# Reshaping a nanobody against a Bacillales transposase protein

The target is a transposase putative helix-turn-helix domain-containing protein from Bacillales.

Target sequence: MKRAYLIEIKPTTEQISKIRQTIGVCRYIYNLYISKNKEVYESEGKFLSGYDFSKWLNNIHTKECDQWIKEVSSKAVKQAIMNGDKAFKRFFKGLSKFPRYKKRRSNM

Starting nanobody: EVQLLESGGGLVQPGGSLRLSCAASGFTFRRYTDSWVRQAPGKGPEWVSGILSSGSYIYYADSVKGRFTISRDNSKNTLYLQMNSLRAEDTAVYYCARREFDPNDDSRDYRGQGTLVTVSS

Structure prediction before any mutation:
């Protein structure tokens, strides 16, 4: 009989700190994407796709400020942007309300 | 009084083409999304295509990509759906839908009465 091998993995103090940094960066990036889209929508009535936002983030924004974003996994950042992109597409289809900013989660 | 009025439906053979129109009147908001939603007999609604009022974002359902083209003429406040290479499964009532939204206010959703498209030999 072959069975899935369950391994309990306990992160080190450094790994816990890195996880918290990643979560915070991803929340920030998601909220920045929402904010940038709200700005573009209000001024021009346009939608900024997750792809175009990623290009702006990597090619312009992080060269001028927020360079610490580059210290977090690019995969995690891309996923946060794609989550925002999906939220806007659901809104355009009438399936949800306008995307809201994410808040820092309470331990309670 | 706001109104969405679809036209252009009819009977067409498989492989044929048809263009739907949706005339909008009485709307005052400048920020909106227009969509074509279809409902076949015995099935739920399917959002087949949509376009922002600016034209900056357009989407298509996978089932119609490459065959259907959505467009707007803002001077006539009219939404179009060009349907090419029609198939039997495209048979449905096609509705024009508009979502008005200001980020500082609630959205308002409107739908027309629909136009029937039948694809049959």
């Amino acid at each position: 009989m072959k069975r899935a091998y369950l391994i309990e993995i306990k992160p080190t103090t450094e790994q816990i700190s890195k996880i918290r940094q990643t979560i915070g960066v991803c929340r920030y990036i998601y909220n920045l994407y929402i904010s940038k889209n709200k700005e573009v929508y209000e001024s021009e009535g346009k939608f900024l796709s997750g792809y175009d936002f990623s290009k702006w983030l990597n090619n312009i924004h992080t060269k001028e400020c927020d360079q610490w974003i580059k210290e977090v996994s690019s995969k995690a950042v891309k996923q946060a942007i794609m989550n925002g992109d999906k939220a806007f597409k659901r809104f355009f289809k009438g399936l949800s309300k306008f995307p809201r900013y994410k808040k820092r989660r309470s331990n309670m | 009084e706001v109104q969405l009025l679809e036209s252009g439906g009819g009977l067409v053979q498989p492989g044929g083409s048809l263009r739907l129109s949706c005339a909008a009147s009485g709307f005052t908001f400048r920020r909106y999304t227009d969509s074509w939603v279809r409902q076949a007999p015995g099935k739920g609604p399917e959002w087949v295509s949509g376009i922002l009022s600016s034209g900056s974002y357009i989407y298509y359902a996978d089932s119609v990509k490459g065959r259907f083209t959505i467009s707007r003429d803002n001077s006539k406040n009219t939404l179009y759906l060009q349907m090419n290479s029609l198939r039997a499964e495209d048979t449905a009532v096609y509705y024009c839908a508009r979502r008005e939204f200001d980020p500082n206010d609630d959205s308002r959703d409107y739908r027309g009465q629909g136009t029937l498209v039948t694809v049959s030999s």

Every structure here, and the effect of every mutation, is computed rather than measured.

## CDR1 and CDR3

Binder R31 hydrogen-bonds to the backbone of target Y41 and E42, and binder R99 to that of target F91 and S96. What is the predicted binding outcome of R31K with R99S?

A reduction, so the starting design remains the running best. The variant cannot be placed reliably on the target. Both mutations remove a guanidinium group, a versatile hydrogen-bond donor, and either loss could be responsible.

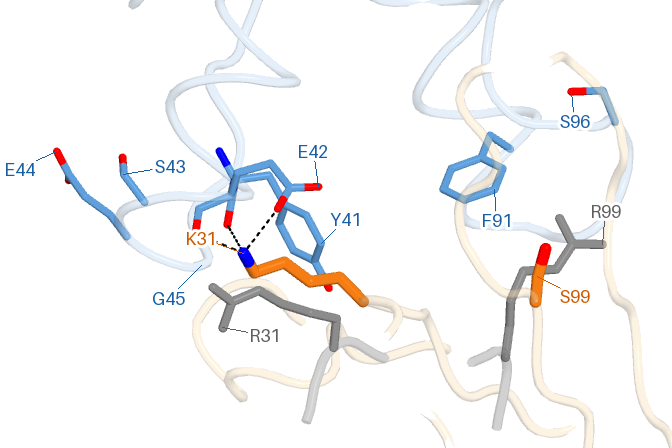
R31K and R99S near target Y41, E42, F91 and S96, with old side chains gray, new ones orange and target residues blue. In every panel, a dashed line is a polar contact in that particular model; only those that persist from model to model count as bonds in the text.

Binder P103 rests against target K38 and F98. Would you expect P103I to improve, impair or maintain binding?

It is predicted to maintain it, and proline stays. Isoleucine touches target E42 instead, suggesting that another nonpolar residue can find comparable contact here.

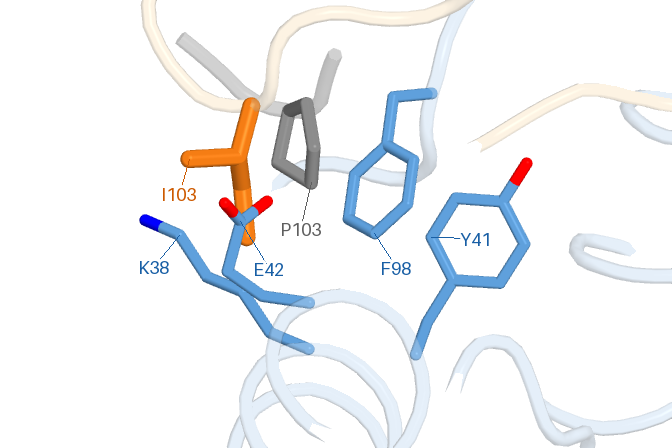
P103I beside target K38, E42 and F98.

Besides its hydrogen bonds, binder R99 lies against target F91 and G94. Does R99V alone help or harm predicted binding?

It harms it, leaving no dependable pose. Valine is short and has no side-chain donor, so it presumably cannot hold the target's backbone.

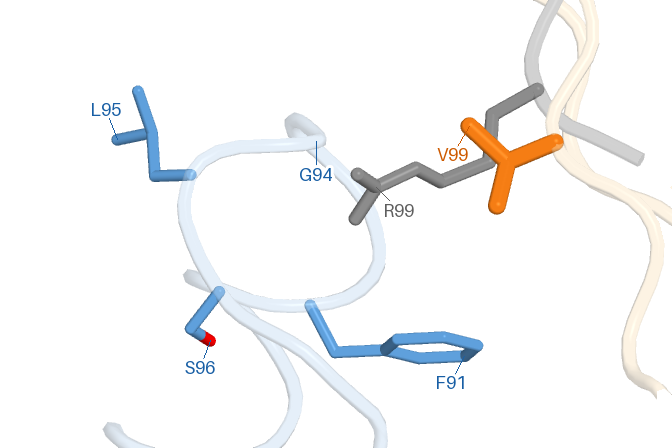
R99V near target F91, G94 and S96.

Histidine can donate hydrogen bonds, as binder R99 does to target F91 and S96. Gain, loss or no change from R99H?

A predicted loss, again with uncertain placement. Arginine's reach and charge probably matter as well as its ability to donate.

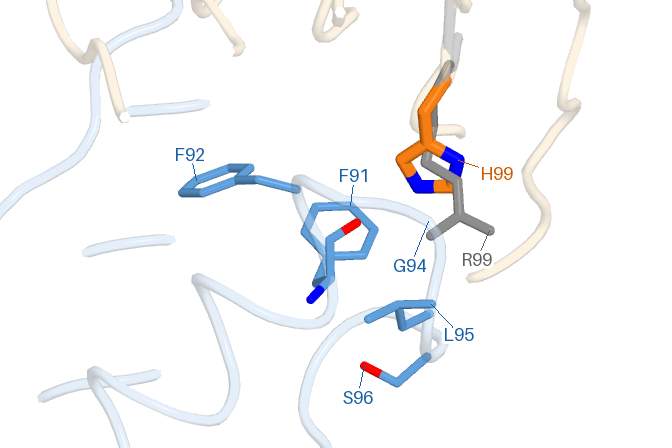
R99H near target F91, G94 and S96.

Binder T33 touches target F92. How would you characterise the effect of T33D?

Unfavourable: modelled binding suffers, and no clear complex emerges. Burying a carboxylate against an aromatic ring would strip away its water with little in return.

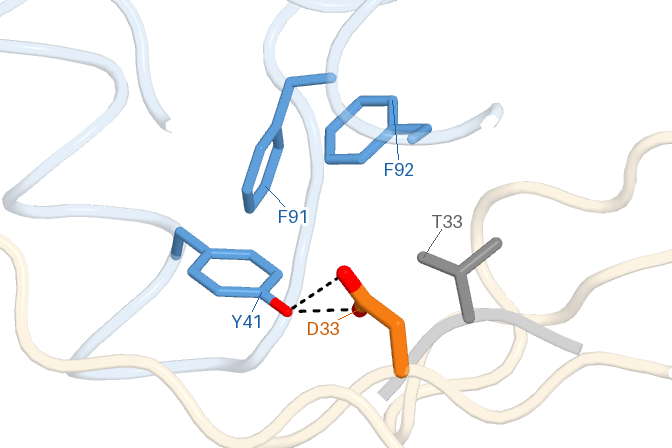
T33D beside target Y41, F91 and F92.

## CDR2 and its neighbouring loops

Binder S54 hydrogen-bonds to the backbone of target G45, while binder Y57 contacts target F47, K89 and F92. How should S54R with Y57D rank against the running best?

Below it in predicted binding, with no trustworthy pose. Crowding at position 54 or a charge beside the target's aromatic rings could each explain this.

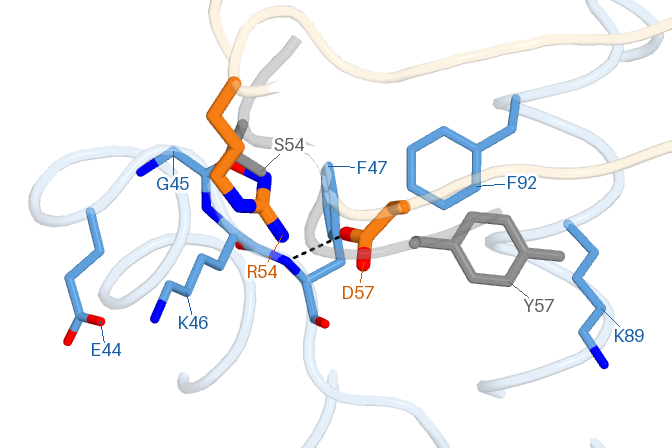
S54R and Y57D near target G45, F47, K89 and F92.

Binder Y57 still covers target F47, K89 and F92, whereas S107, in CDR3, has no lasting contact. What is the outcome of Y57N with S107F?

A predicted improvement, and this variant becomes the running best. N57 hydrogen-bonds to the backbone of target F47, and F107 meets target K97. Binder Y59 shifts from target K93 to K89 and F92, while framework W47 loses its backbone bond to target K93. Either the new hydrogen bond or the added aromatic surface may supply the benefit.

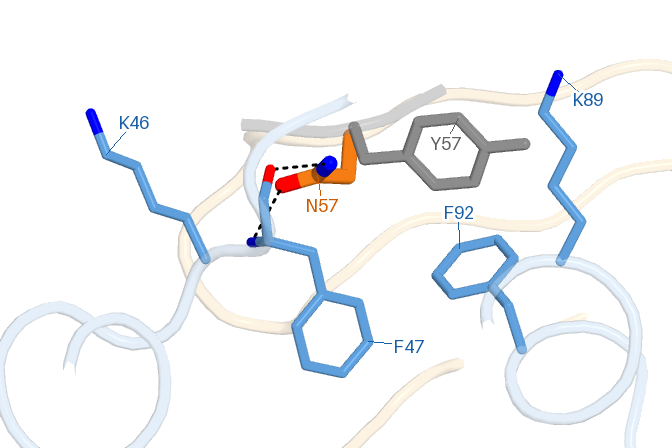
Y57N beside target F47, K89 and F92.

## Facing the target's helices

Binder R31 still bonds to the backbone of target Y41 and E42 and touches target G45. Is R31N likely to improve, impair or maintain binding?

The prediction is that it impairs it. N31 keeps its bond to target Y41 but loses the other two partners, probably because it is too short.

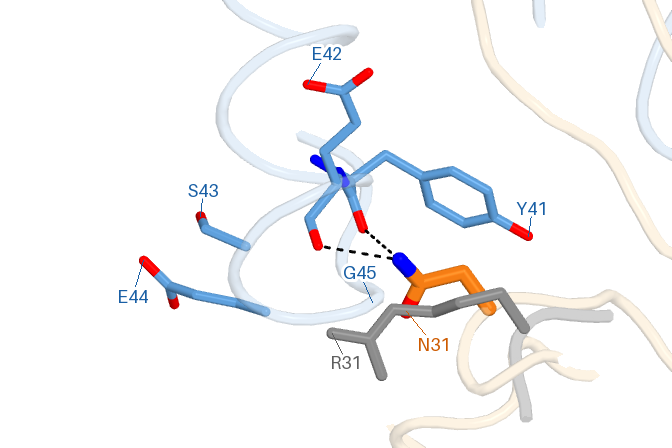
R31N near target Y41, E42 and G45.

In CDR3, D102 sits near the similarly charged target E42, and P103 touches target K38, Y41, E42 and F98. Does D102T with P103N help or harm?

It harms predicted binding. Neither new residue keeps hold of the target, although binder D105 gains a salt bridge to target K38. Losing proline's packing plausibly outweighs any relief from repulsion.

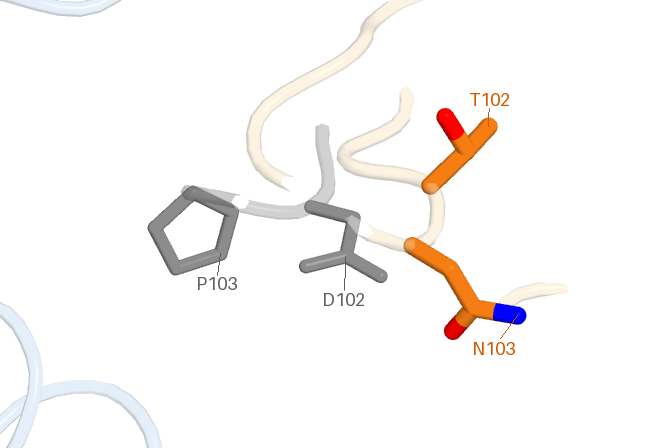
D102T and P103N, with the old binder laid onto the new pose and no target residue close enough to draw.

Return to binder T33, lying against target F92. Gain, loss or no change from T33V?

A predicted gain, carried into the running best. V33 still touches target F92, and exchanging a hydroxyl for a methyl probably suits that nonpolar ring. Elsewhere, binder S56 regains contact with target K46, and binder D102 no longer sits close to target E42.

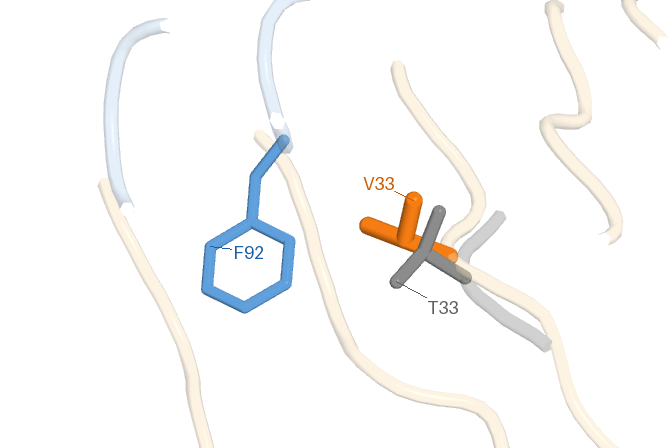
T33V beside target F92.

## Along the target's G45 to F47 loop

Binder L52, in CDR2, nestles among target K46, F47 and F92, and binder R99 retains its backbone bonds to target F91 and S96. What effect do you expect from L52E with R99F?

A strongly unfavourable one: the predicted complex loses definition. Replacing R99 has already proved costly, and a charge in leucine's largely nonpolar surroundings may add to the damage.

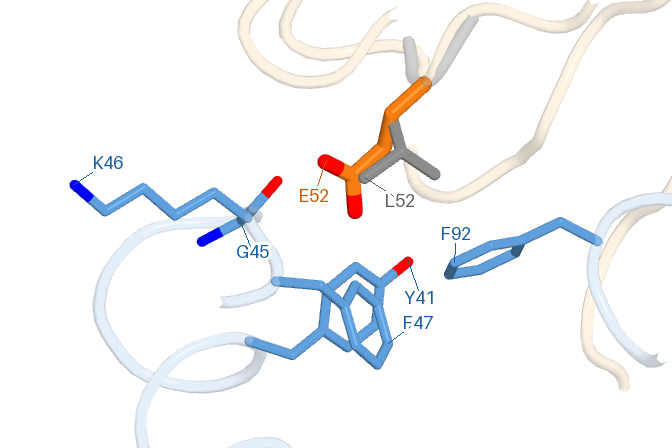
L52E near target K46, F47 and F92, with the variant laid onto the earlier design's pose.

Binder R31 now simply leans on target Y41, while L52 keeps those same neighbours. Where should R31T with L52I rank against the running best?

Far below it in the prediction, without a settled pose. Threonine lacks arginine's reach, and isoleucine branches closer to the backbone than leucine, but their effects cannot be separated here.

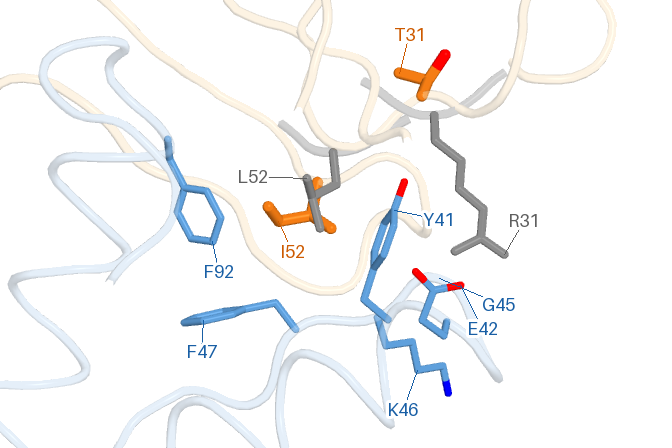
R31T and L52I near target Y41, E42, F47 and F92.

Binder S56 touches target K46, and binder Y59 touches target K89 and F92. What comes of S56R with Y59L?

An improvement in predicted binding, and both join the running best. R56 hydrogen-bonds to the backbone of target E44 and lies along target G45 and K46, despite the lysine's like charge. L59 keeps contact with target F92, which binder N57 now also touches and binder L52 leaves. A closer fit of CDR2 along the loop may explain the gain, though neither mutation is tested alone.

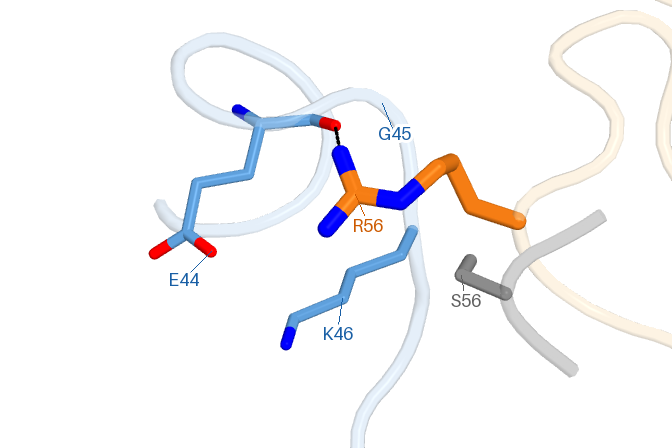
S56R beside target E44, G45 and K46.

Binder R31 now touches target Y41 and forms a salt bridge with target E42, while binder R56 holds the backbone of target E44. Should R31Y with R56S improve, impair or maintain binding?

It is expected to impair it. Y31 contacts target Y41 and G45, but the salt bridge is gone, and S56 reaches only target K46. Losing either arginine's polar contact could account for this.

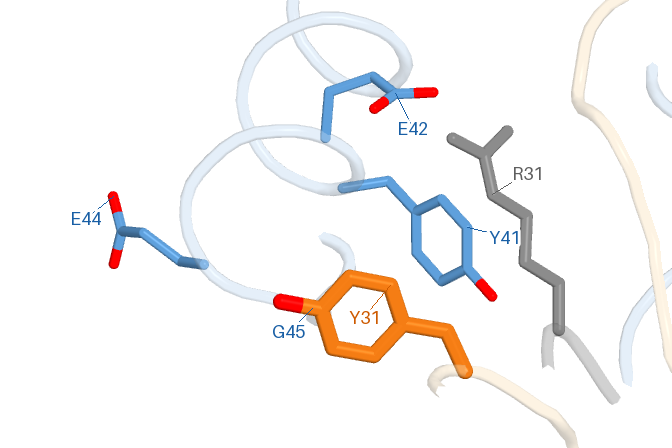
R31Y near target Y41, E42 and G45.

## Around target F91, F92 and K97

Binder V33 meets target F92, and binder F107 meets target K97. Does V33Y with F107Y help or harm predicted binding?

Neither, really, so the running best is unchanged. Both tyrosines keep those partners, while contacts elsewhere are traded, including the loss of binder R56's bond to target E44. Position 33 apparently has room for a larger uncharged residue, at least in this pairing.

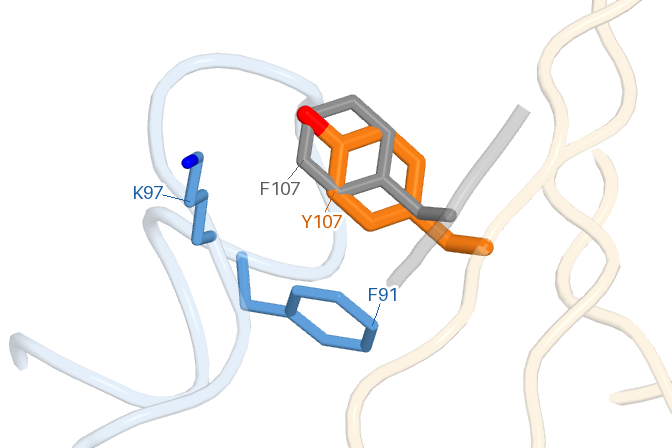
F107Y beside target F91 and K97.

In CDR2, G50 only grazes target F92, while L59 sits against it. Gain, loss or no change from G50K with L59I?

A large predicted loss, with no credible arrangement of the pair. There may be no room for lysine where glycine stood, although isoleucine's different shape could contribute.

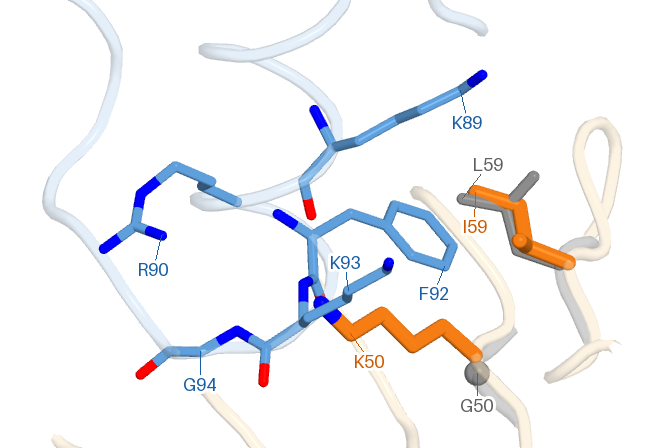
G50K and L59I near target K89, F92 and K93, with the variant laid onto the earlier design's pose.

Binder F101 sits among target Y41, F47 and F91, and binder F107 against target K97. How would you characterise F101H with F107I?

Very unfavourable: computed binding suffers greatly. H101 touches target F91 and F98 but leaves Y41 and F47, while I107 touches target F91 and K97. The smaller, more polar histidine probably fills the aromatic cluster poorly, though losing the ring at 107 may also count.

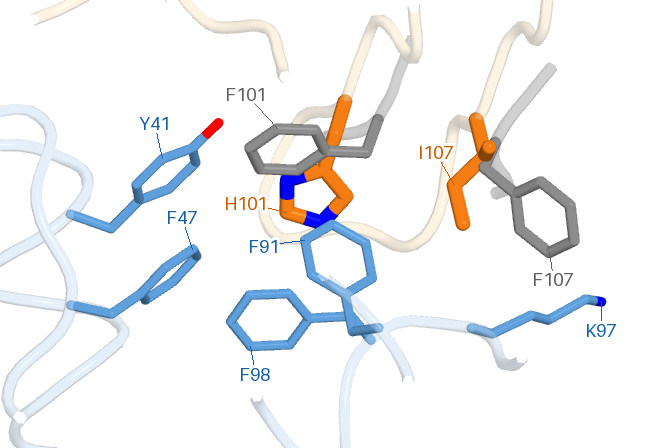
F101H and F107I among target Y41, F47, F91, K97 and F98.

## Polar contacts with target K38, G45 and F47

Binder S54 hydrogen-bonds to the backbone of target G45, and N104, in CDR3, bonds to target K38. How should S54A with N104D rank against the running best?

Below it in predicted binding. D104 forms a salt bridge with target K38, but A54 touches target G45 without a hydrogen bond. The new charge pair may not repay the lost hydroxyl.

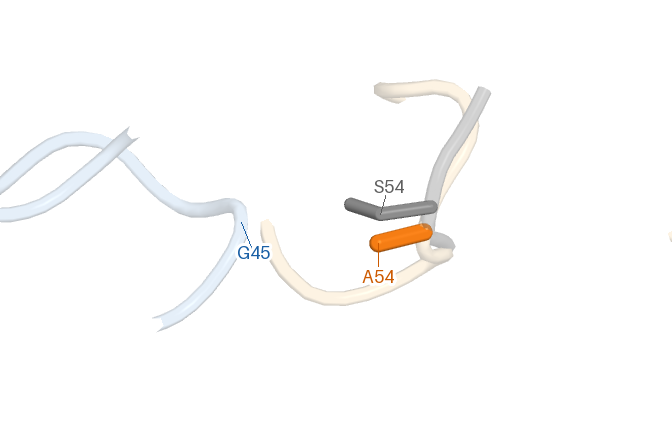
S54A beside target G45.

Binder S54 and N57 bond to the backbone of target G45 and F47, respectively. What is the outcome of S54F with N57R?

A large predicted reduction, with the binder's position unresolved. Both mutations put bulky side chains where short ones approach the target's backbone, so crowding is plausible.

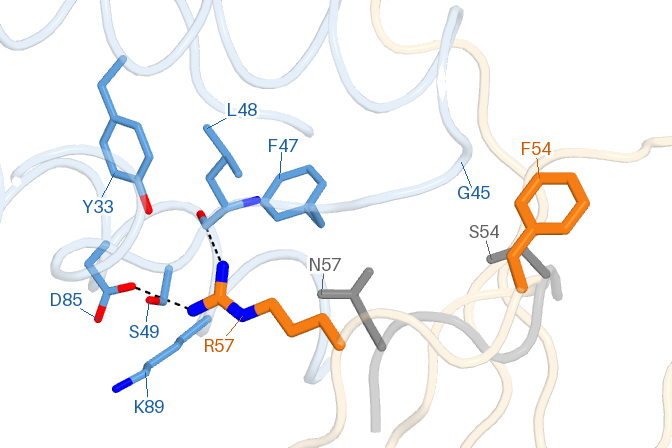
S54F and N57R near target G45, F47 and K89.

## The whole interface

The best design carries T33V, S56R, Y57N, Y59L and S107F, and is predicted to bind far better than the start.

Final sequence: EVQLLESGGGLVQPGGSLRLSCAASGFTFRRYVDSWVRQAPGKGPEWVSGILSSGRNILYADSVKGRFTISRDNSKNTLYLQMNSLRAEDTAVYYCARREFDPNDDFRDYRGQGTLVTVSS

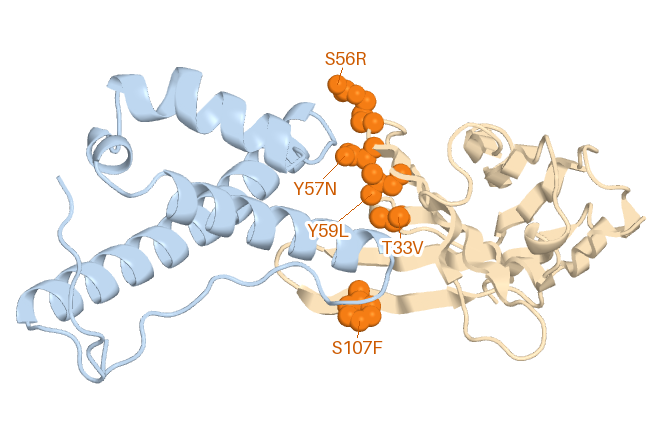
The final complex, with the target pale blue, the binder pale orange and side chains that differ from the start as orange spheres.

The predictions favour uncharged, largely nonpolar surfaces against the target's aromatic residues. Binder F101 meets target Y41, F47 and F91, binder L52 meets target Y41 and F47, and binder V33, W47 and L59 cover target F92. Only T33V shows its benefit in isolation. Binder position 103 accepts proline or isoleucine, and 107 appears to accept phenylalanine or tyrosine.

They also favour hydrogen bonds to the target's backbone from side chains of suitable length. On the binder, that means arginine at 99 and, on the evidence of paired mutations, short polar residues at 54 and 57 and perhaps arginine at 56. Arginine is also preferred at binder position 31, beside target Y41 and E42.

The predictions argue against replacing binder R31 or R99, or placing aspartate at 33. With less certainty about the individual causes, they also discourage acidic residues at 52 and 57, bulk at 50 and 54, and a polar ring at 101.